# Substitutions in a nanobody against PilL

The target was the type IV pilus assembly protein PilL from Desulfofervidus auxilii: MRKRWLCLTFIGIMLFFLTHTGFTHGHYYFNGKVNAISKGYINVSGKDFYITQDCRVAIHKKVNGAFFENPASLRDIKIGDWVTVKVIGNLVTEILIERYKR

The starting binder was a nanobody (VHH) of 122 residues: EVQLQASGGGFVQPGGSLRLSCAASGATSDPIMMGWFRQAPGKEREFVSAIFTRFGVKHYYADSVKGRFTISRDNSKNTVYLQMNSLRAEDTATYYCAWGFDSGGLYLKLYWGQGTQVTVSS

Folding the sequences together gives this model.
């Protein structure tokens, strides 16, 4: 899995870099696989998070070698999706569905 | 409608202690989350501590406050507290409480208090 992350390098490196840049702000990014999602709850790679009412959802796609972000909703998230979540105190304020890995 | 009243802020010297309180009124169900956030001028609001109750009671702390701050709640479930010990100048901020409830939908409904000022200065 970690080596495949490196093989998907353009967005993965940027997201990995952002999570390791040492920004001391009140948020962080976490990337992983959706194991469960229901009623304000999401489990991403075994970590529990709670979805807030203003949570932004988007789909990242790759078309002809270029990456695009399209607006989406919580209903577009499926078990097994790879996501990047923006987290504040286990509250998720942003979910990016990574559809370029499927 | 849920209303939150935060209190207990004040002016304190470094190394001192304060206890913040956040009382909720108007709730018709049990909360899933009760927590504290803070914001200093010119900075993003940042997480301090929270209690989550949905899958067992869990307590969370920001790394910057672990070992110094303790979150707790009243047995009545209408008040959450933040005990702040060994305070530092960098803890100076407006502290906001937030309570989260099941919305019946796909998200947690958050309500925010007005905030209480904590100033740590020699």
């Amino acid at each position: 899995m970690r080596k495949r992350w490196l093989c998907l390098t353009f967005i993965g490196i940027m997201l990995f870099f952002l999570t390791h840049t040492g920004f001391t702000h009140g948020h962080y990014y976490f990337n992983g696989k959706v194991n469960a999602i229901s009623k304000g709850y999401i489990n991403v790679s075994g970590k529990d998070f709670y979805i807030t009412q203003d949570c932004r959802v988007a789909i990242h796609k790759k078309v002809n070698g270029a990456f695009f972000e399209n607006p989406a909703s919580l209903r577009d998230i499926k078990i097994g999706d790879w996501v990047t979540v923006k987290v504040i105190g286990n509250l998720v304020t942003e979910i990016l569905i990574e559809r370029y890995k499927r | 409608e849920v209303q939150l009243q935060a209190s207990g802020g004040g002016f304190v010297q470094p190394g001192g202690s304060l206890r913040l309180s956040c009382a909720a009124s108007g709730a018709t169900s049990d909360p899933i989350m009760m927590g504290w956030f803070r914001q200093a001028p010119g900075k993003e609001r940042e997480f301090v501590s929270a209690i989550f109750t949905r899958f067992g009671v869990k307590h969370y702390y920001a790394d910057s406050v672990k070992g110094r701050f303790t979150i707790s709640r009243d047995n009545s479930k209408n008040t959450v507290y933040l005990q702040m010990n060994s305070l530092r100048a960098e803890d100076t901020a407006t502290y906001y409480c937030a309570w989260g409830f099941d919305s019946g939908g796909l998200y947690l409904k958050l309500y925010w208090g007005q905030g209480t000022q904590v100033t740590v200065s020699s």

The site on the target comprised strand residues S38, Y41, D48, Y50, I51, I88 and L91, loop residues H25, G26, H27, K39, G40, T52, Q53, G89 and N90, and the helix residue L74. Numbering is sequential along each chain and follows no antibody scheme. All structures and binding effects here were computed, so they are plausible estimates rather than measurements.

Each variant was made from, and compared with, the best design so far, called the baseline. The first baseline was the starting design, which could not be placed reliably on the target.

1. For binding to the target, Y107R was predicted to be detrimental. This substitution in CDR3, the binder's third variable loop, exchanged an aromatic ring for a flexible, positively charged side chain. Neither version had a dependable placement, so contacts could not explain the loss, and Y107 stayed.

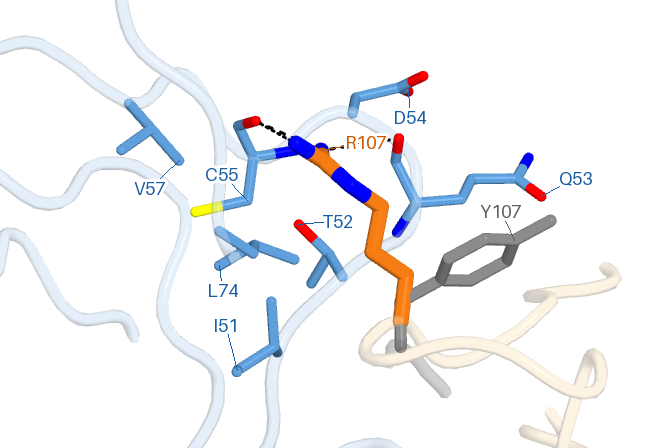
Y107R is shown with target residues I51, T52, Q53 and L74, with the old side chain gray, the new one orange and the target's residues blue. The close-ups each come from a single predicted structure, whose polar contacts are dashed; a bond that most other predictions lack is treated as absent in the text.

2. Against the baseline, L110E was predicted to make a poorer binder. Burying a carboxylate is costly, so this CDR3 position may have needed a nonpolar side chain, although neither structure was certain enough to show it. The leucine was retained.

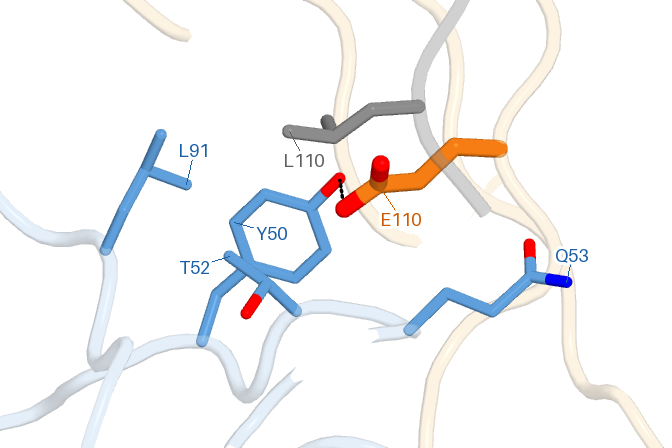
L110E is shown with target residues Y50, T52, Q53 and L91.

3. With F55G applied, modelled binding was roughly maintained. Removing the whole side chain from this CDR2 position made little difference, suggesting that the ring offered little net benefit in the starting design. The binder's placement remained uncertain, and the substitution was not adopted.

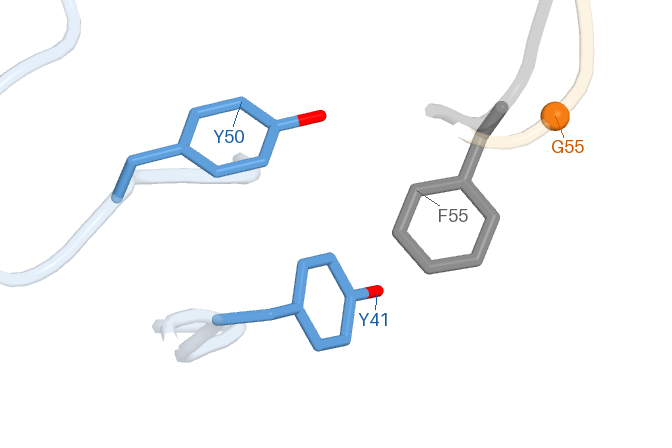
F55G is shown with target residues Y41 and Y50.

4. The model estimated that R54K diminished binding. Lysine preserved the positive charge in CDR2 but lacked arginine's reach and its broad, hydrogen-bonding guanidinium group. Charge alone was apparently insufficient, though there were no reliable contacts to inspect. R54 stayed.

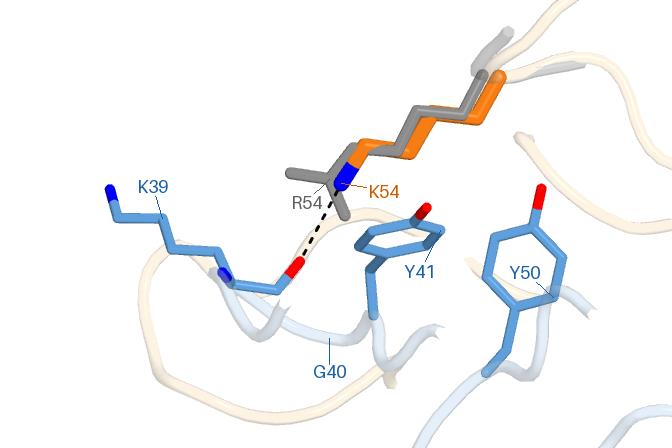
R54K is shown with target residues K39, G40, Y41 and Y50.

5. For predicted binding, L106F was about neutral. A larger, aromatic side chain at this CDR3 position left the binder's placement as unresolved as before. Extra hydrophobic bulk seemed to offer little, and the baseline was unchanged.

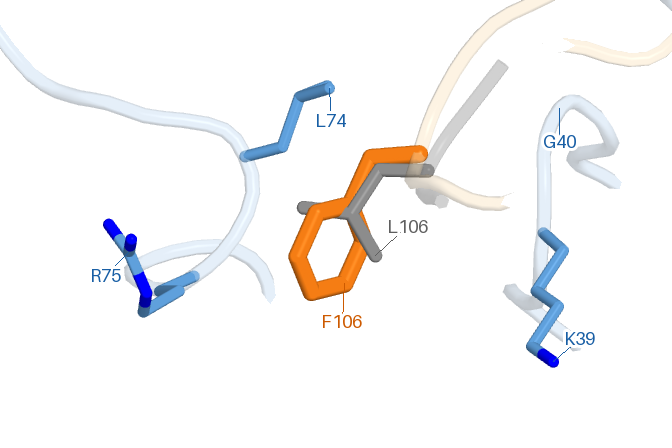
L106F is shown with target residues K39, G40, L74 and R75.

6. Compared with the baseline, L108V was expected to give a weaker binder. Valine kept this CDR3 position hydrophobic but shortened it by a carbon. Lost reach was a possible cause, though neither complex was defined well enough to tell, and the variant was dropped.

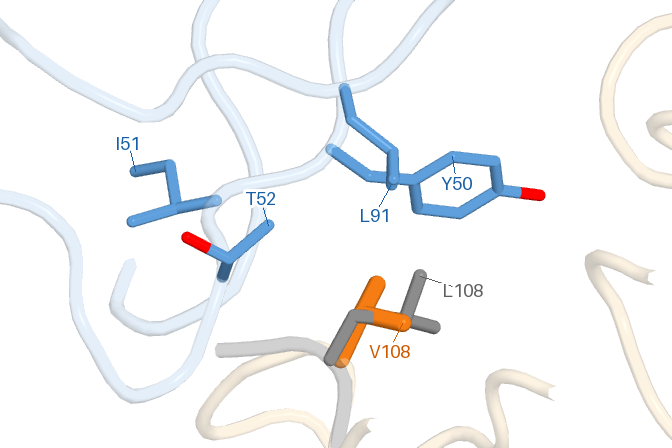
L108V is shown with target residues Y50, I51, T52 and L91, with the old binder laid onto the new pose.

7. With L110H in place, computed binding was reduced. Again there were no trustworthy contacts to compare. Histidine and glutamate are both more polar than leucine, so the results at this position were consistent with a hydrophobic preference. L110 was kept.

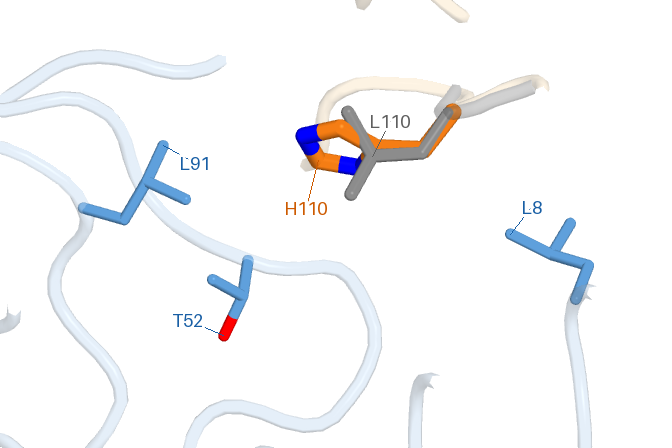
L110H is shown with target residues L8, T52 and L91, with the old binder superimposed on the new pose.

8. The model estimated that L106P boosted binding. Where the leucine design had lacked a credible placement, binder P106 formed a backbone-to-backbone hydrogen bond with target G40 and rested against target L74. Proline's ring restricts the backbone while leaving its carbonyl free to accept a hydrogen bond, so it may have held CDR3 in a suitable shape, as leucine and phenylalanine could not. This variant became the baseline.

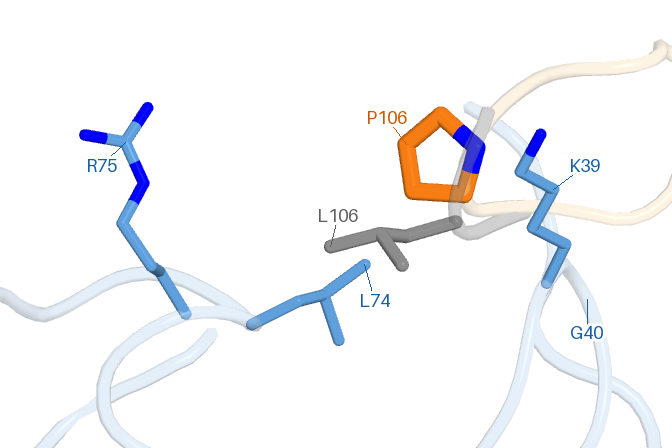
L106P is shown with target residues K39, G40, L74 and R75.

9. For binding to the target, P106G was predicted to be harmful. Proline had engaged target G40 and L74, whereas the glycine variant could no longer be positioned with confidence. Glycine is very flexible and has no side chain to bury, so lost rigidity or lost packing could have been responsible. P106 stayed.

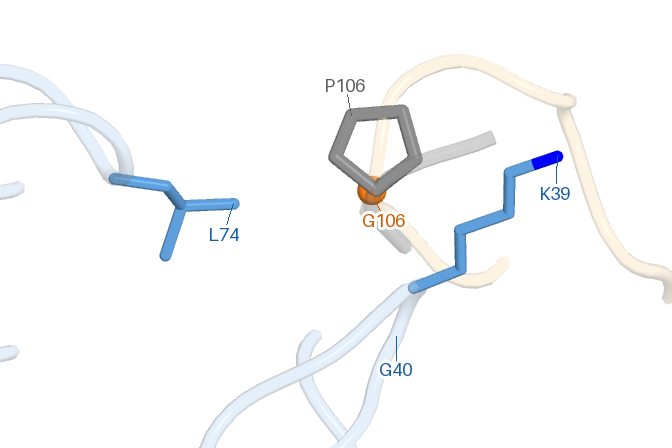
P106G is shown with target residues K39, G40 and L74.

10. Against the baseline, L108I was predicted to make a better binder. Leucine had made a main-chain hydrogen bond with the backbone of target I51. Isoleucine preserved it and also nestled against target G40 and Y50. Both isoleucine and valine branch next to the backbone, so the gain may have required that shape together with isoleucine's extra carbon, although valine was tried on an earlier baseline. L108I was carried forward alongside L106P.

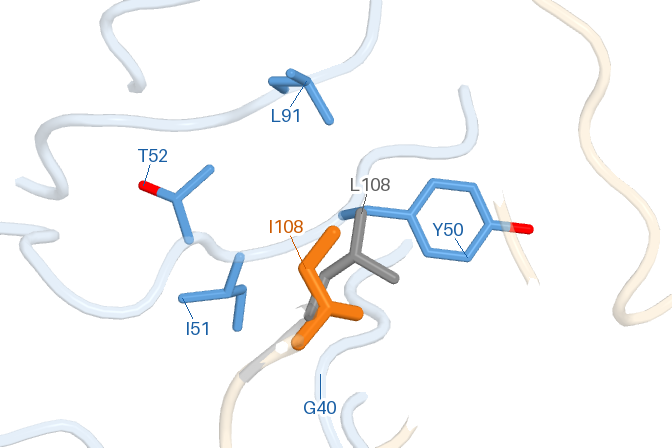
L108I is shown with target residues G40, Y50, I51, T52 and L91.

11. With F55I applied, modelled binding was enhanced. Both side chains lay against target Y41, so the contacts did not explain the gain. A compact aliphatic group may have fitted that tyrosine better, in keeping with the earlier hint from glycine that the binder's ring was dispensable. F55I joined the baseline.

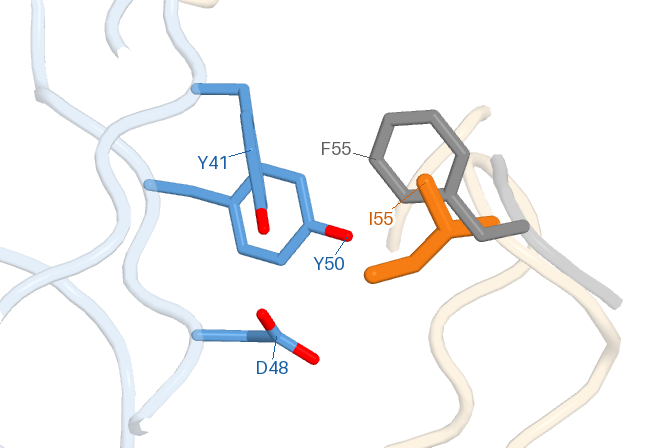
F55I is shown with target residues Y41, D48 and Y50.

12. The model estimated that F101G weakened binding. Neither residue at this CDR3 position touched the target consistently. Elsewhere, binder Y60 gained a hydrogen bond and packing with target Y50, while binder M33 lost contact with target L91. The phenylalanine may have supported the interface indirectly by shaping the loop, and it was retained.

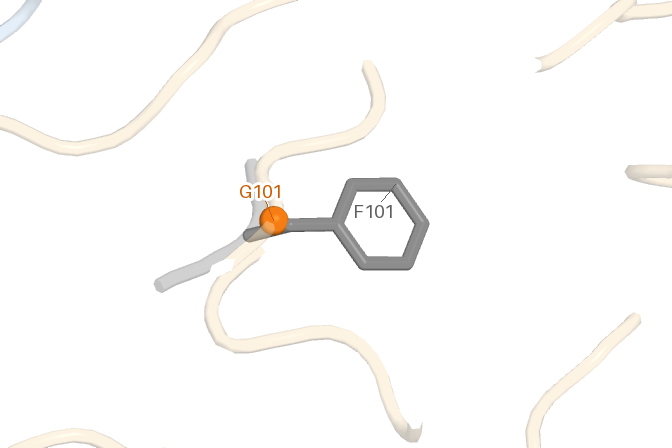
F101G is shown with no target residue close enough to be drawn.

13. For predicted binding, R54M was detrimental. Arginine had hydrogen-bonded to the backbone of target K39 and leaned on target Y50. Methionine touched target G40 and Y50 but lost the bond, while binder L110 gained contact with target T52. Since lysine had also fared worse, arginine's particular hydrogen-bonding geometry probably mattered more than the added packing. R54 stayed.

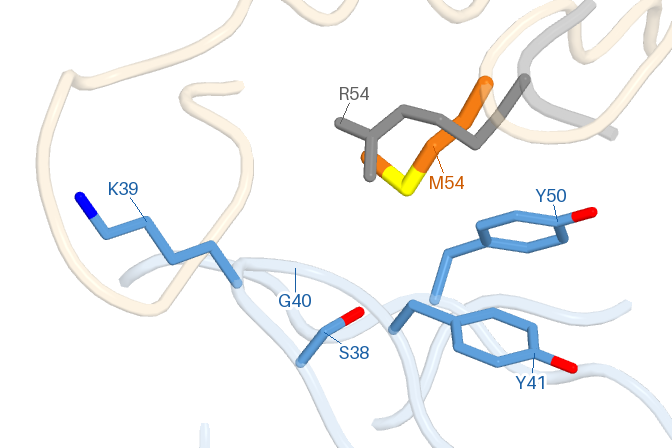
R54M is shown with target residues S38, K39, G40, Y41 and Y50.

14. Relative to the baseline, F52H was predicted to make a far poorer binder. This CDR2 phenylalanine had spanned target Y50, N90 and L91, whereas the smaller, more polar histidine no longer met L91. Binder F47 also lost contact with target I88, and binder R54 lost its bond to the target's K39 backbone. New contacts from binder M33 to target Y50 and binder R54 to target Y41 evidently did not compensate. These scattered changes suggested that F52 helped seat the whole interface, and it was kept.

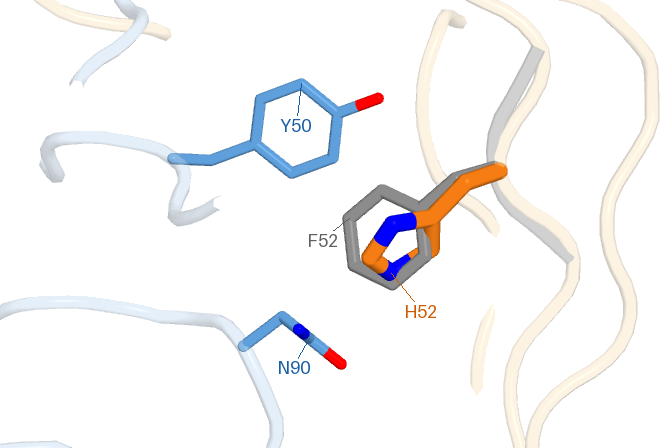
F52H is shown with target residues Y50 and N90, with the old binder laid onto the new pose.

15. With Y107S applied, computed binding was reduced. Tyrosine had lain along target I51, T52 and Q53, but serine reached only I51 and T52. Together with the arginine result, this suggested that a broad aromatic face suited this stretch better than a small or charged side chain. Y107 remained.

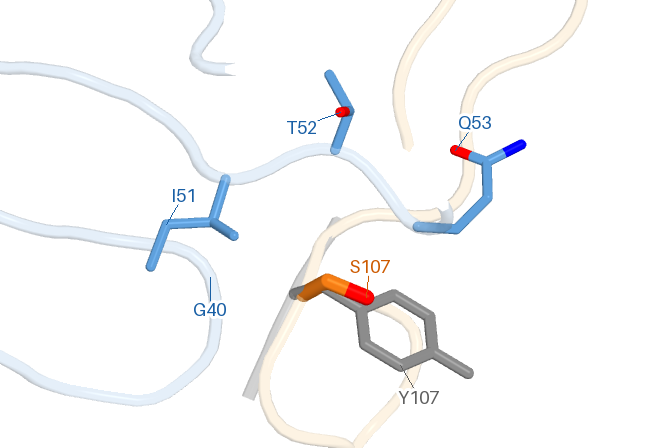
Y107S is shown with target residues G40, I51, T52 and Q53.

16. The model estimated that P106G, now on the baseline containing I55 and I108, greatly diminished binding. Glycine preserved the backbone hydrogen bond with target G40 but lost contact with target L74. Binder M33 parted from target L91, and binder E44 lost its hydrogen bond to target H27 while coming against target T24. The G40 bond was apparently not enough without proline's rigidity or packing, so P106 was retained.

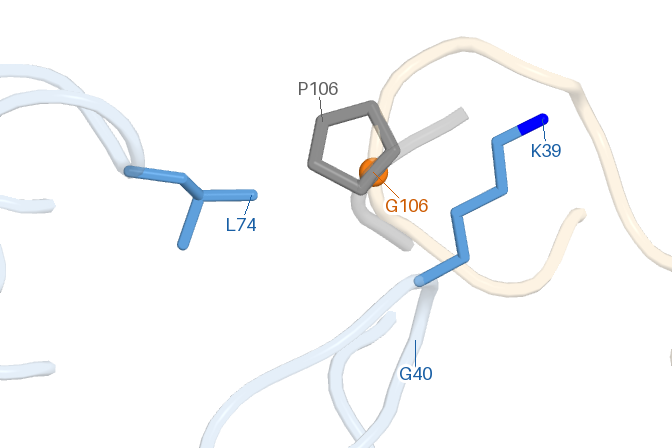
P106G is shown beside target residues K39, G40 and L74.

The best design overall carried F55I, L106P and L108I: EVQLQASGGGFVQPGGSLRLSCAASGATSDPIMMGWFRQAPGKEREFVSAIFTRIGVKHYYADSVKGRFTISRDNSKNTVYLQMNSLRAEDTATYYCAWGFDSGGPYIKLYWGQGTQVTVSS

It was predicted to bind far better than the starting design, with moderate confidence in the modelled interface.

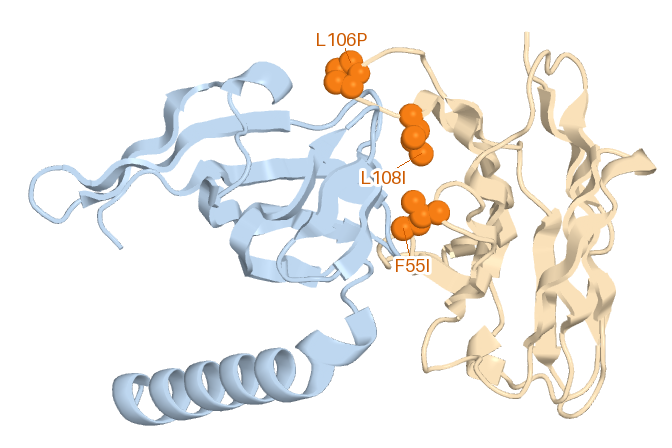
The whole final complex is shown with the target pale blue, the binder pale orange and the side chains that differ from the start as orange spheres.

The predictions favored a binder whose CDR3 paired with the target's backbone and covered the neighboring side chains. That meant a rigid proline at binder position 106 against target G40 and L74, and an aromatic residue at 107 along target I51 to Q53. Isoleucine suited 108, where it met target G40 and Y50 and made backbone bonds with I51 and Q53. Leucine suited 110, where it touched target L91 and bonded through its backbone to target Q53.

In CDR2, the predictions favored a nonpolar ring at 52 over target Y50, N90 and L91, arginine at 54 to reach the target's K39 backbone, and isoleucine at 55 against target Y41. Binder M33 in CDR1 and framework residues F37, R45 and F47 together covered target I88, G89 and L91, while binder E44 hydrogen-bonded to target G26 and H27. These supporting positions were never varied, so their preferences remained untested.

The substitutions most strongly disfavored were histidine at binder position 52 and glycine at 106. The predictions also argued against polar residues at 110, valine at 108, serine or arginine at 107, lysine or methionine at 54, and removal of the F101 ring, even though it made no lasting contact with the target.